Biochemist: The target is acylphosphatase, with this sequence: MIRRRVVVSGDVQGVFFRDTCRRTAEKHGVAGWVRNLPDGAVEAVFEGEPERVQQLVDWAGEGPPMATVNTVSVHEEEPEGTRGFEIRPSPGGF

The starting binder is an antibody Fv: VH: QVQLVQSGAEVKKPGASVKVSCKASGYTFIKFNIHWVRQAPGQGLEWMGRIFPHTGITKYAPRLQDRVTMTRDTSTSTVYMELSSLRSEDTAVYYCAREDEDHDSIAYWGQGTTVTVSS VL: DVVMTQSPLSLPVTLGQPASISCKSSQSLALVPNMHPLNWFQQRPGQSPRRLIYEASNRSSGVPDRFSGSGSGTDFTLKISRVEAEDVGVYYCMQNYYDPLTFGQGTRLEIK

Structure prediction before any mutation:
Amino acid sequence: MIRRRVVVSGDVQGVFFRDTCRRTAEKHGVAGWVRNLPDGAVEAVFEGEPERVQQLVDWAGEGPPMATVNTVSVHEEEPEGTRGFEIRPSPGGF
Amino acid sequence: QVQLVQSGAEVKKPGASVKVSCKASGYTFIKFNIHWVRQAPGQGLEWMGRIFPHTGITKYAPRLQDRVTMTRDTSTSTVYMELSSLRSEDTAVYYCAREDEDHDSIAYWGQGTTVTVSS
Amino acid sequence: DVVMTQSPLSLPVTLGQPASISCKSSQSLALVPNMHPLNWFQQRPGQSPRRLIYEASNRSSGVPDRFSGSGSGTDFTLKISRVEAEDVGVYYCMQNYYDPLTFGQGTRLEIK
Repeated sequence: MIRRRVVVSGDVQGVFFRDTCRRTAEKHGVAGWVRNLPDGAVEAVFEGEPERVQQLVDWAGEGPPMATVNTVSVHEEEPEGTRGFEIRPSPGGF
Repeated sequence: QVQLVQSGAEVKKPGASVKVSCKASGYTFIKFNIHWVRQAPGQGLEWMGRIFPHTGITKYAPRLQDRVTMTRDTSTSTVYMELSSLRSEDTAVYYCAREDEDHDSIAYWGQGTTVTVSS
Repeated sequence: DVVMTQSPLSLPVTLGQPASISCKSSQSLALVPNMHPLNWFQQRPGQSPRRLIYEASNRSSGVPDRFSGSGSGTDFTLKISRVEAEDVGVYYCMQNYYDPLTFGQGTRLEIK
């Protein structure tokens, strides 16, 4: 079990990125979450078997058809025993 | 409450340009894409493009990309759509529209702006 | 471009009777199971469009429960269980998975 946090930049909001990410994660049995960031990026966490998590990271570099992905940053984290995959609210304003 | 209030009707000659404004209120302007959709008289809806106000990043419909420009002014919470080299077939009602927060779907529409292109 | 084809284009209906509108896409909209990027809009005479249904089957807030959507892949349906006078207008489907976003031609609903 591994856990990876990714931040995806580009034209990636309003393009079904979060919904497609959730459905792709469910298809591959990967747990975690995805959300829009206020700056226009998409942030996700993927937790599961290494090869399946890598499939999600690879998918995030492509995104859904309407997306234009410019960068993907990937950070390793300690697994937390996350179950299921959800779309989370954007972080609140200050 | 989300509101999108557009500028008034315009009458233009072929070859001119038109710039339609869309002033947003009732939400955090920079957080949501604004789309532009037009409707020729007696016809259906045509998507023209979208802009993300925080960054100014745009995506245009390929058919219009050489003539359309979308911009924003974050200080006035206003998006603009400019269409150049106008033709009679550009006569339409032009709508701005905002996406839903939780679903990547157009949910809130302005009142529309009639643009008439005639000799 | 994904072509969205609606039928019928004109739909006269008796008050209180059901109505059904078909929308077909030239490409499948369900590449991943349970994802249906298909929307329905209502445009009453002289008004801006109003979203009725998103993701094929979810009613927008404030939309009466007599409106329902269904379908997947290439075939989608909007149903009105009992047509009321206020339902007069033009109905559009729209796909929002492929650029450019595309609408059906519209279906004009009238009371006969």

Where do they meet?

Structural biologist: I'll mark heavy-chain residues H: and light-chain residues L:, leave target residues bare, and number each chain sequentially. The heavy chain covers D11, Q13, G14, R18 and D39. The light chain meets R23, P65 and M66, and both gather around the loop residue F16. These structures and all the binding effects are plausible predictions, never measurements.

Biochemist: Taking the start as our baseline, does H:D104T favour binding or disfavour it?

Structural biologist: Disfavours it, by prediction. This CDR-H3 aspartate nestles against G14 and F16, hydrogen-bonds to the F16 backbone and forms a salt bridge with R18. Threonine lacks the charge for that bridge, a likely cost, though the mutant cannot be placed reliably enough to describe its contacts.

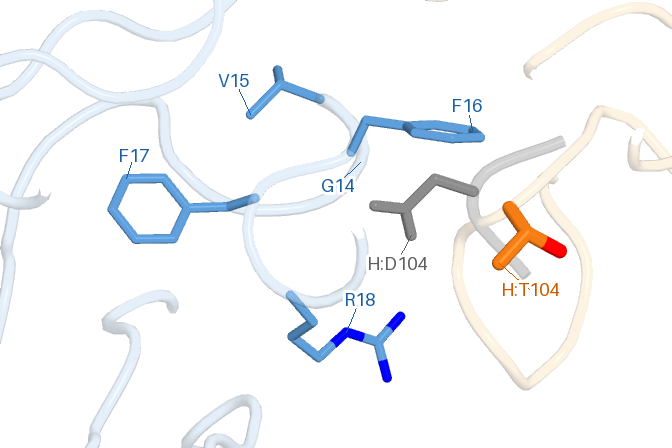
H:D104T laid onto the baseline's pose near G14, V15, F16, F17 and R18, with the old side chain gray, the new one orange and target residues blue. Only one of the repeated predictions is pictured each time, with dashes for its possible hydrogen bonds; only those that persist from model to model count as bonds in the text.

Biochemist: Should I prioritize H:E99I when choosing binders to make?

Structural biologist: Yes, predicted binding rises sharply, and this becomes the baseline. The CDR-H3 glutamate only grazes G14, whereas isoleucine settles against it. Glycine leaves its backbone accessible, and covering it with a nonpolar group probably costs less than burying a charge. Elsewhere, H:N33 and H:K31 gain hydrogen bonds to the backbones of G14 and F94 respectively, H:F52 shifts from G40 to Q13, and H:R50 loses its salt bridge with D11.

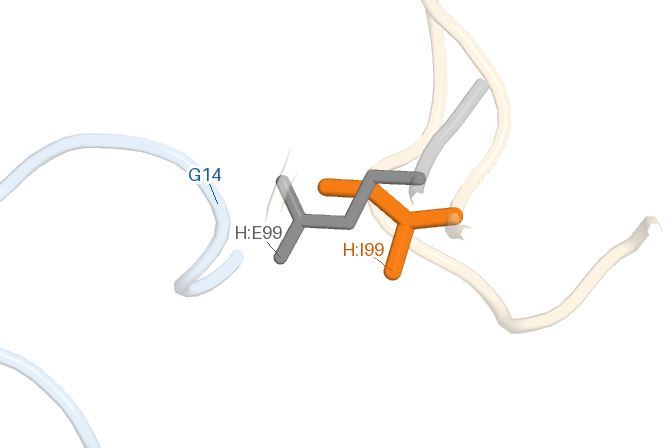
H:E99I beside target G14.

Biochemist: Which binds more tightly, the H:H54L mutant or the baseline?

Structural biologist: The mutant is predicted to, so we keep the swap. The CDR-H2 histidine rests on D39 and hydrogen-bonds to the P38 backbone. Leucine retains only the D39 contact, suggesting that the bond earns little over bonding to water. Meanwhile H:W47 reaches M66 and the H:R50 bridge to D11 returns, which may contribute.

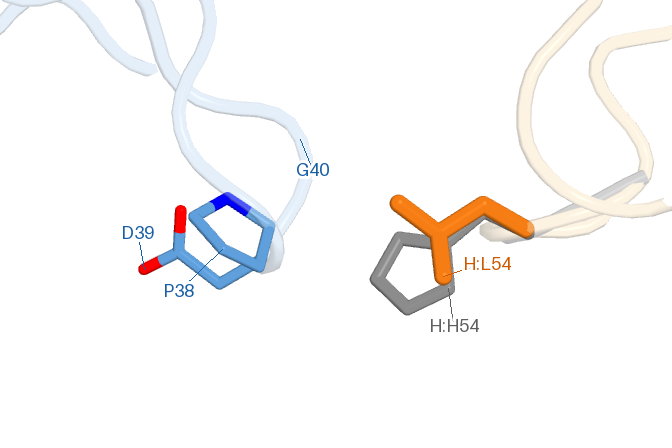
H:H54L with target P38, D39 and G40.

Biochemist: Does H:K31L help binding or hurt it?

Structural biologist: It is expected to hurt, so lysine stays. Both side chains lie against F94 from CDR-H1, and the contacts don't explain the difference.

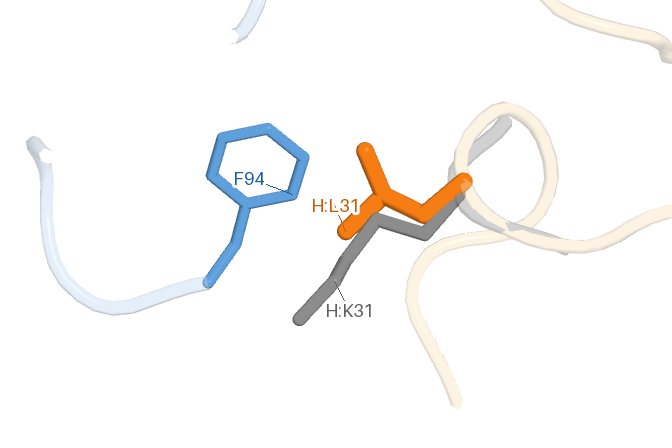
H:K31L beside target F94.

Biochemist: Does L:N96M+L:Y98Q deserve priority?

Structural biologist: Yes, computed binding improves, and both CDR-L3 swaps join the baseline. Methionine touches F16 as asparagine does, but its flexible, nonpolar chain may suit the aromatic ring better. Glutamine gives up tyrosine's seat on P65 and just brushes P65 and M66. H:K59 gains a salt bridge to D11 and a hydrogen bond to T68, and L:L31 meets F16, while H:W47 leaves M66 and CDR-L1 loses contact with T20 and K27. Neither swap can take the credit alone.

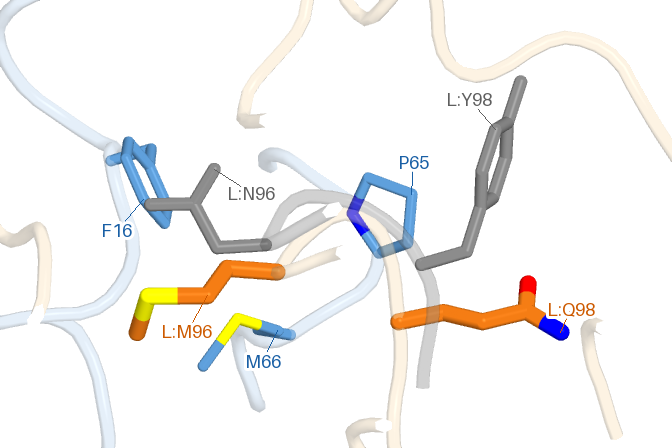
L:N96M+L:Y98Q with target F16, P65 and M66.

Biochemist: Compare H:D104L with the baseline: which holds the target more tightly?

Structural biologist: The baseline, in the predictions. Leucine still touches F16 but forfeits aspartate's G14 contact, its hydrogen bonds to the V15 and F16 backbone, and its R18 salt bridge. H:E101 trades its backbone hydrogen bond to R18 for a salt bridge, apparently without making up the loss. With threonine also faring worse, the carboxylate seems to be what matters.

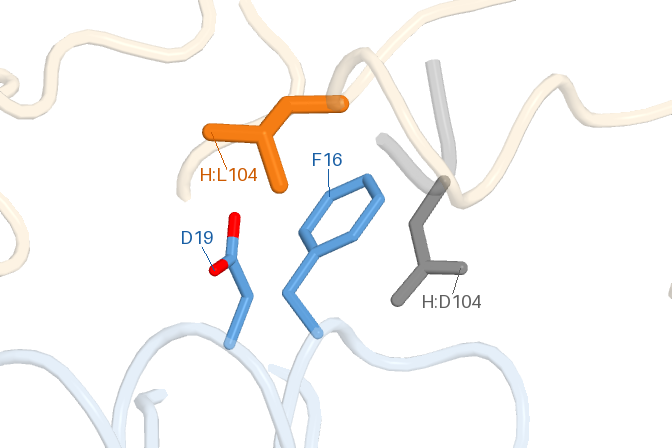
H:D104L near target F16 and D19, with the baseline binder laid onto the mutant's pose.

Biochemist: Is H:F52Y+L:Y97E favourable or unfavourable?

Structural biologist: Unfavourable for modelled binding, so neither swap stays. In CDR-H2, tyrosine keeps phenylalanine's contact with Q13 and adds a hydrogen bond. In CDR-L3, glutamate scarcely reaches P65, where the old ring sits snugly. H:R50 and H:K59 lose their bridges to D11, and H:L54 moves from D39 to F94. Those losses may outweigh the new bond, but I can't divide the blame.

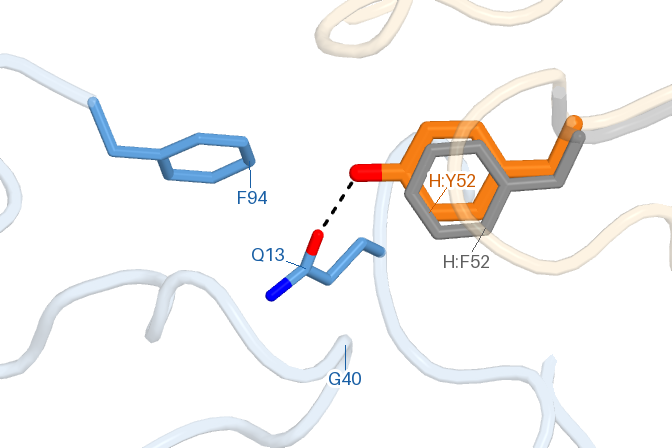
H:F52Y with target Q13, G40 and F94.

Biochemist: Should I put H:I99K high on my list?

Structural biologist: No, predicted binding falls, and isoleucine remains. Lysine still covers G14 but brings a positive charge close to R18. The hydrogen bonds from H:N33 to G14 and from H:E101 to R18 disappear. Since isoleucine beats both glutamate and lysine, this spot appears to prefer a nonpolar side chain to either charge.

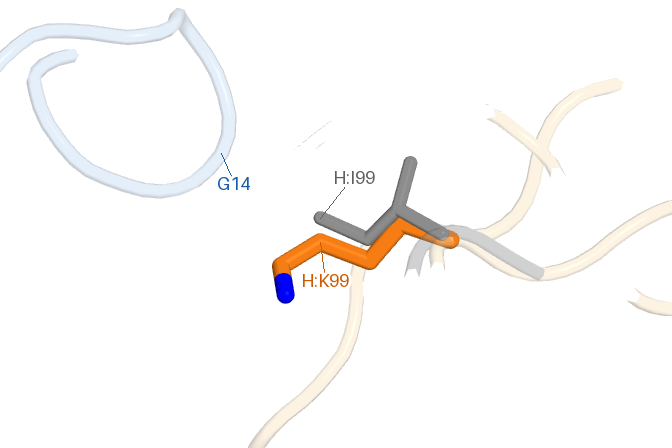
H:I99K beside target G14.

Biochemist: Between H:I57Y and the baseline, which is tighter?

Structural biologist: Neither; they look equivalent in the models, so the baseline stands. Isoleucine and tyrosine both lean on D11 from CDR-H2, and the larger ring finds no additional partner.

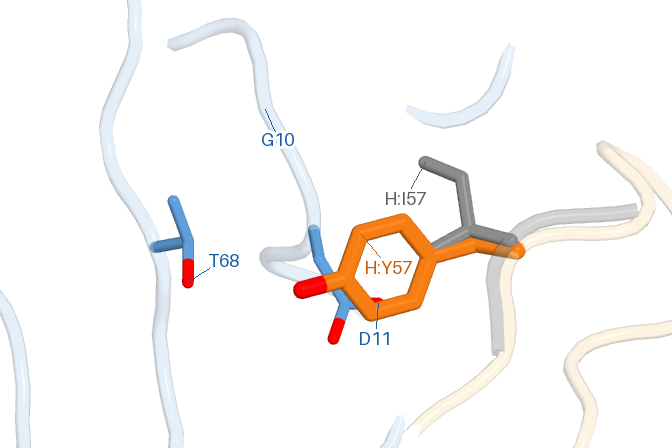
H:I57Y with target G10, D11 and T68.

Biochemist: Does L:L31I+L:E55I strengthen binding or weaken it?

Structural biologist: Neither, the predictions suggest, and we leave it aside. In CDR-L1, isoleucine keeps leucine's P65 contact but exchanges F16 for T20 and P64. In CDR-L2, removing glutamate relieves a like-charge approach to D19 while sacrificing a salt bridge to R23. H:H103 gains a hydrogen bond to D19, but H:R50 lets go of D11 and M66, and H:N33 of G14. Gains and losses may cancel.

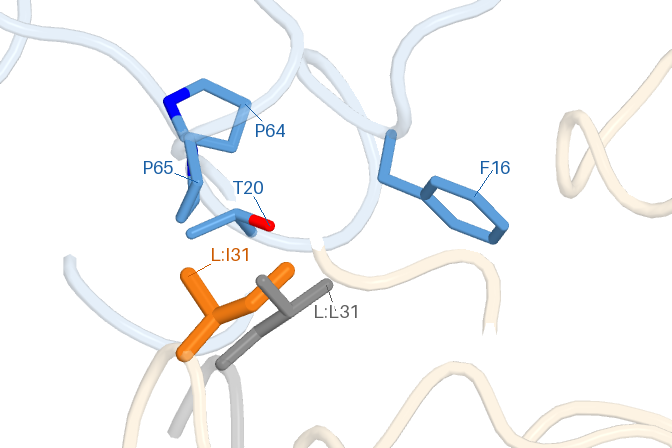
L:L31I with target F16, T20, P64 and P65.

Biochemist: Is there a reason to prioritize H:H103V?

Structural biologist: No particular reason; expected binding is about the same, so histidine stays. It only skims F16 from CDR-H3, and valine makes no lasting contact, which suggests a peripheral position. The links from H:K59 to D11 and H:E101 to R18 drop out with no evident penalty.

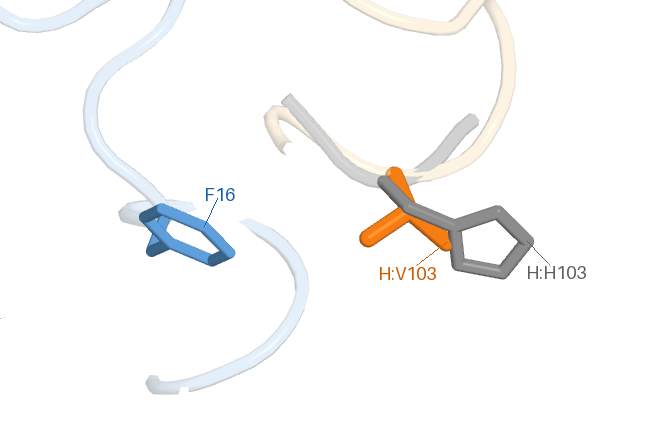
H:H103V near target F16.

Biochemist: Which binds better, H:R50K+H:L54H or the baseline?

Structural biologist: The baseline is predicted to. Arginine in CDR-H2 bridges to D11 and hydrogen-bonds to the M66 backbone, while the shorter lysine merely grazes V15 and M66. The H:K59 bridge to D11 and the H:N33 bond to G14 also go. Histidine bonds to the P38 and D39 backbone, yet on its own it already trails leucine, so lysine's share of the decline is uncertain.

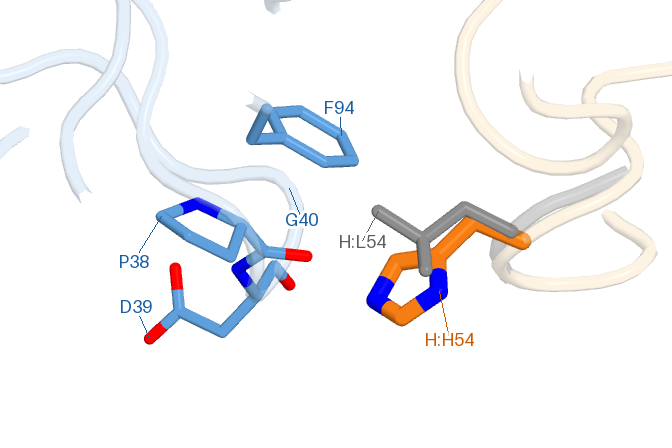
H:L54H with target P38, D39, G40 and F94.

Biochemist: Does H:E101A+L:P37M favour binding or disfavour it?

Structural biologist: Neither, as modelled, so the baseline is unchanged. Alanine in CDR-H3 hardly meets R18, and the hydrogen bond made by glutamate's backbone is lost. In CDR-L1, methionine takes over proline's contact with F16, which H:S105 now touches too. That could be an even trade, or both swaps could matter little.

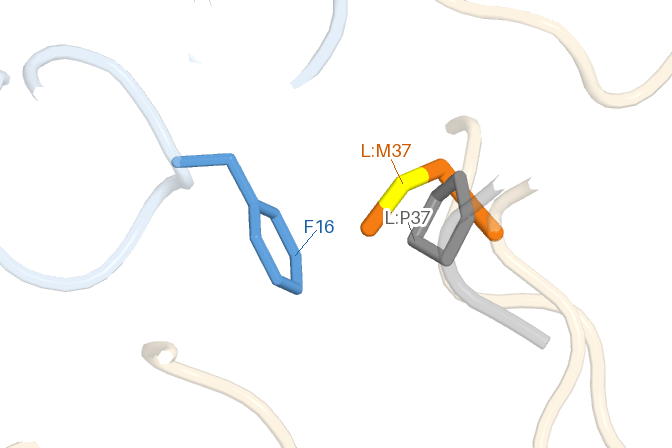
L:P37M beside target F16.

Biochemist: Would you prioritize L:Y97A?

Structural biologist: Not especially; predicted binding holds roughly level, and we retain tyrosine. Alanine gives up the ring's close fit against P65, and H:R50 loses its links to D11 and M66. The contacts don't explain why this costs so little.

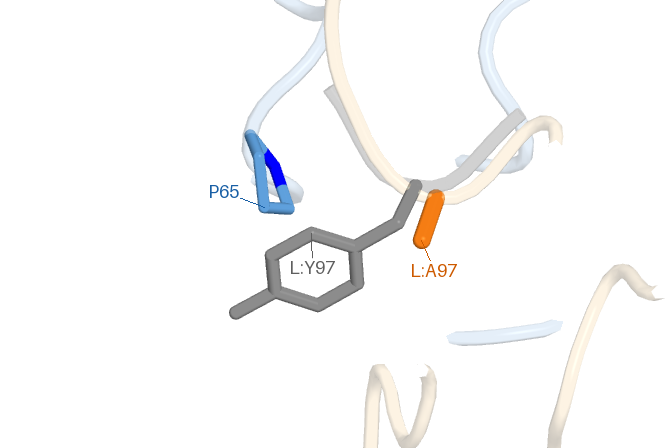
L:Y97A beside target P65.

Biochemist: Set H:L54W+L:N34Y against the baseline: which binds more tightly?

Structural biologist: The baseline, by prediction. Tryptophan extends leucine's D39 contact to P38 and hydrogen-bonds to the backbone of both, while H:F52 reaches G40. In CDR-L1, tyrosine only brushes R23, losing the hydrogen bond from asparagine's backbone. Either swap could be responsible.

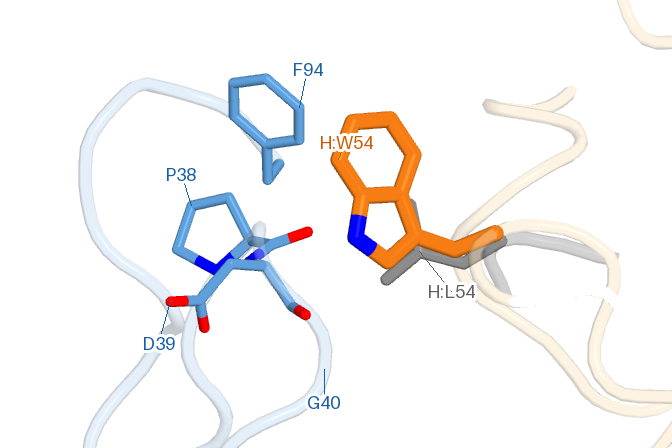
H:L54W with target P38, D39, G40 and F94.

Biochemist: Which design ranks highest overall?

Structural biologist: The one carrying H:E99I+H:H54L+L:N96M+L:Y98Q, predicted to bind far better than the start, with a confidently modelled interface. Its sequence is: VH: QVQLVQSGAEVKKPGASVKVSCKASGYTFIKFNIHWVRQAPGQGLEWMGRIFPLTGITKYAPRLQDRVTMTRDTSTSTVYMELSSLRSEDTAVYYCARIDEDHDSIAYWGQGTTVTVSS VL: DVVMTQSPLSLPVTLGQPASISCKSSQSLALVPNMHPLNWFQQRPGQSPRRLIYEASNRSSGVPDRFSGSGSGTDFTLKISRVEAEDVGVYYCMQMYQDPLTFGQGTRLEIK

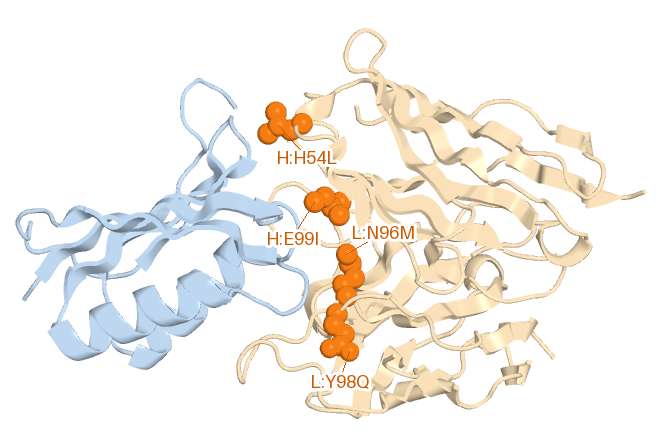
The whole final complex, with the target pale blue, the binder pale orange and side chains that differ from the start as orange spheres.

Biochemist: So what does this target want from a binder?

Structural biologist: The predictions point most clearly to the stretch from G14 to R18. They favour nonpolar H:I99 over G14, and the H:D104 carboxylate joining the V15 and F16 backbone to R18. They also prefer leucine to histidine at H:54 beside D39, lysine to leucine at H:31 beside F94, and L:M96 with L:Q98 as a pair near F16 and P65. Keeping H:R50, H:F52 and L:N34 is prudent, though that rests on combined swaps. H:57, H:103 and L:97 each tolerate a quite different side chain.

They argue against either charge at H:99 and against losing the aspartate at H:104. Nor do they reliably reward extra hydrogen bonds: the designs whose H:54 side chain bonds to the P38 backbone rank below their leucine-bearing counterparts.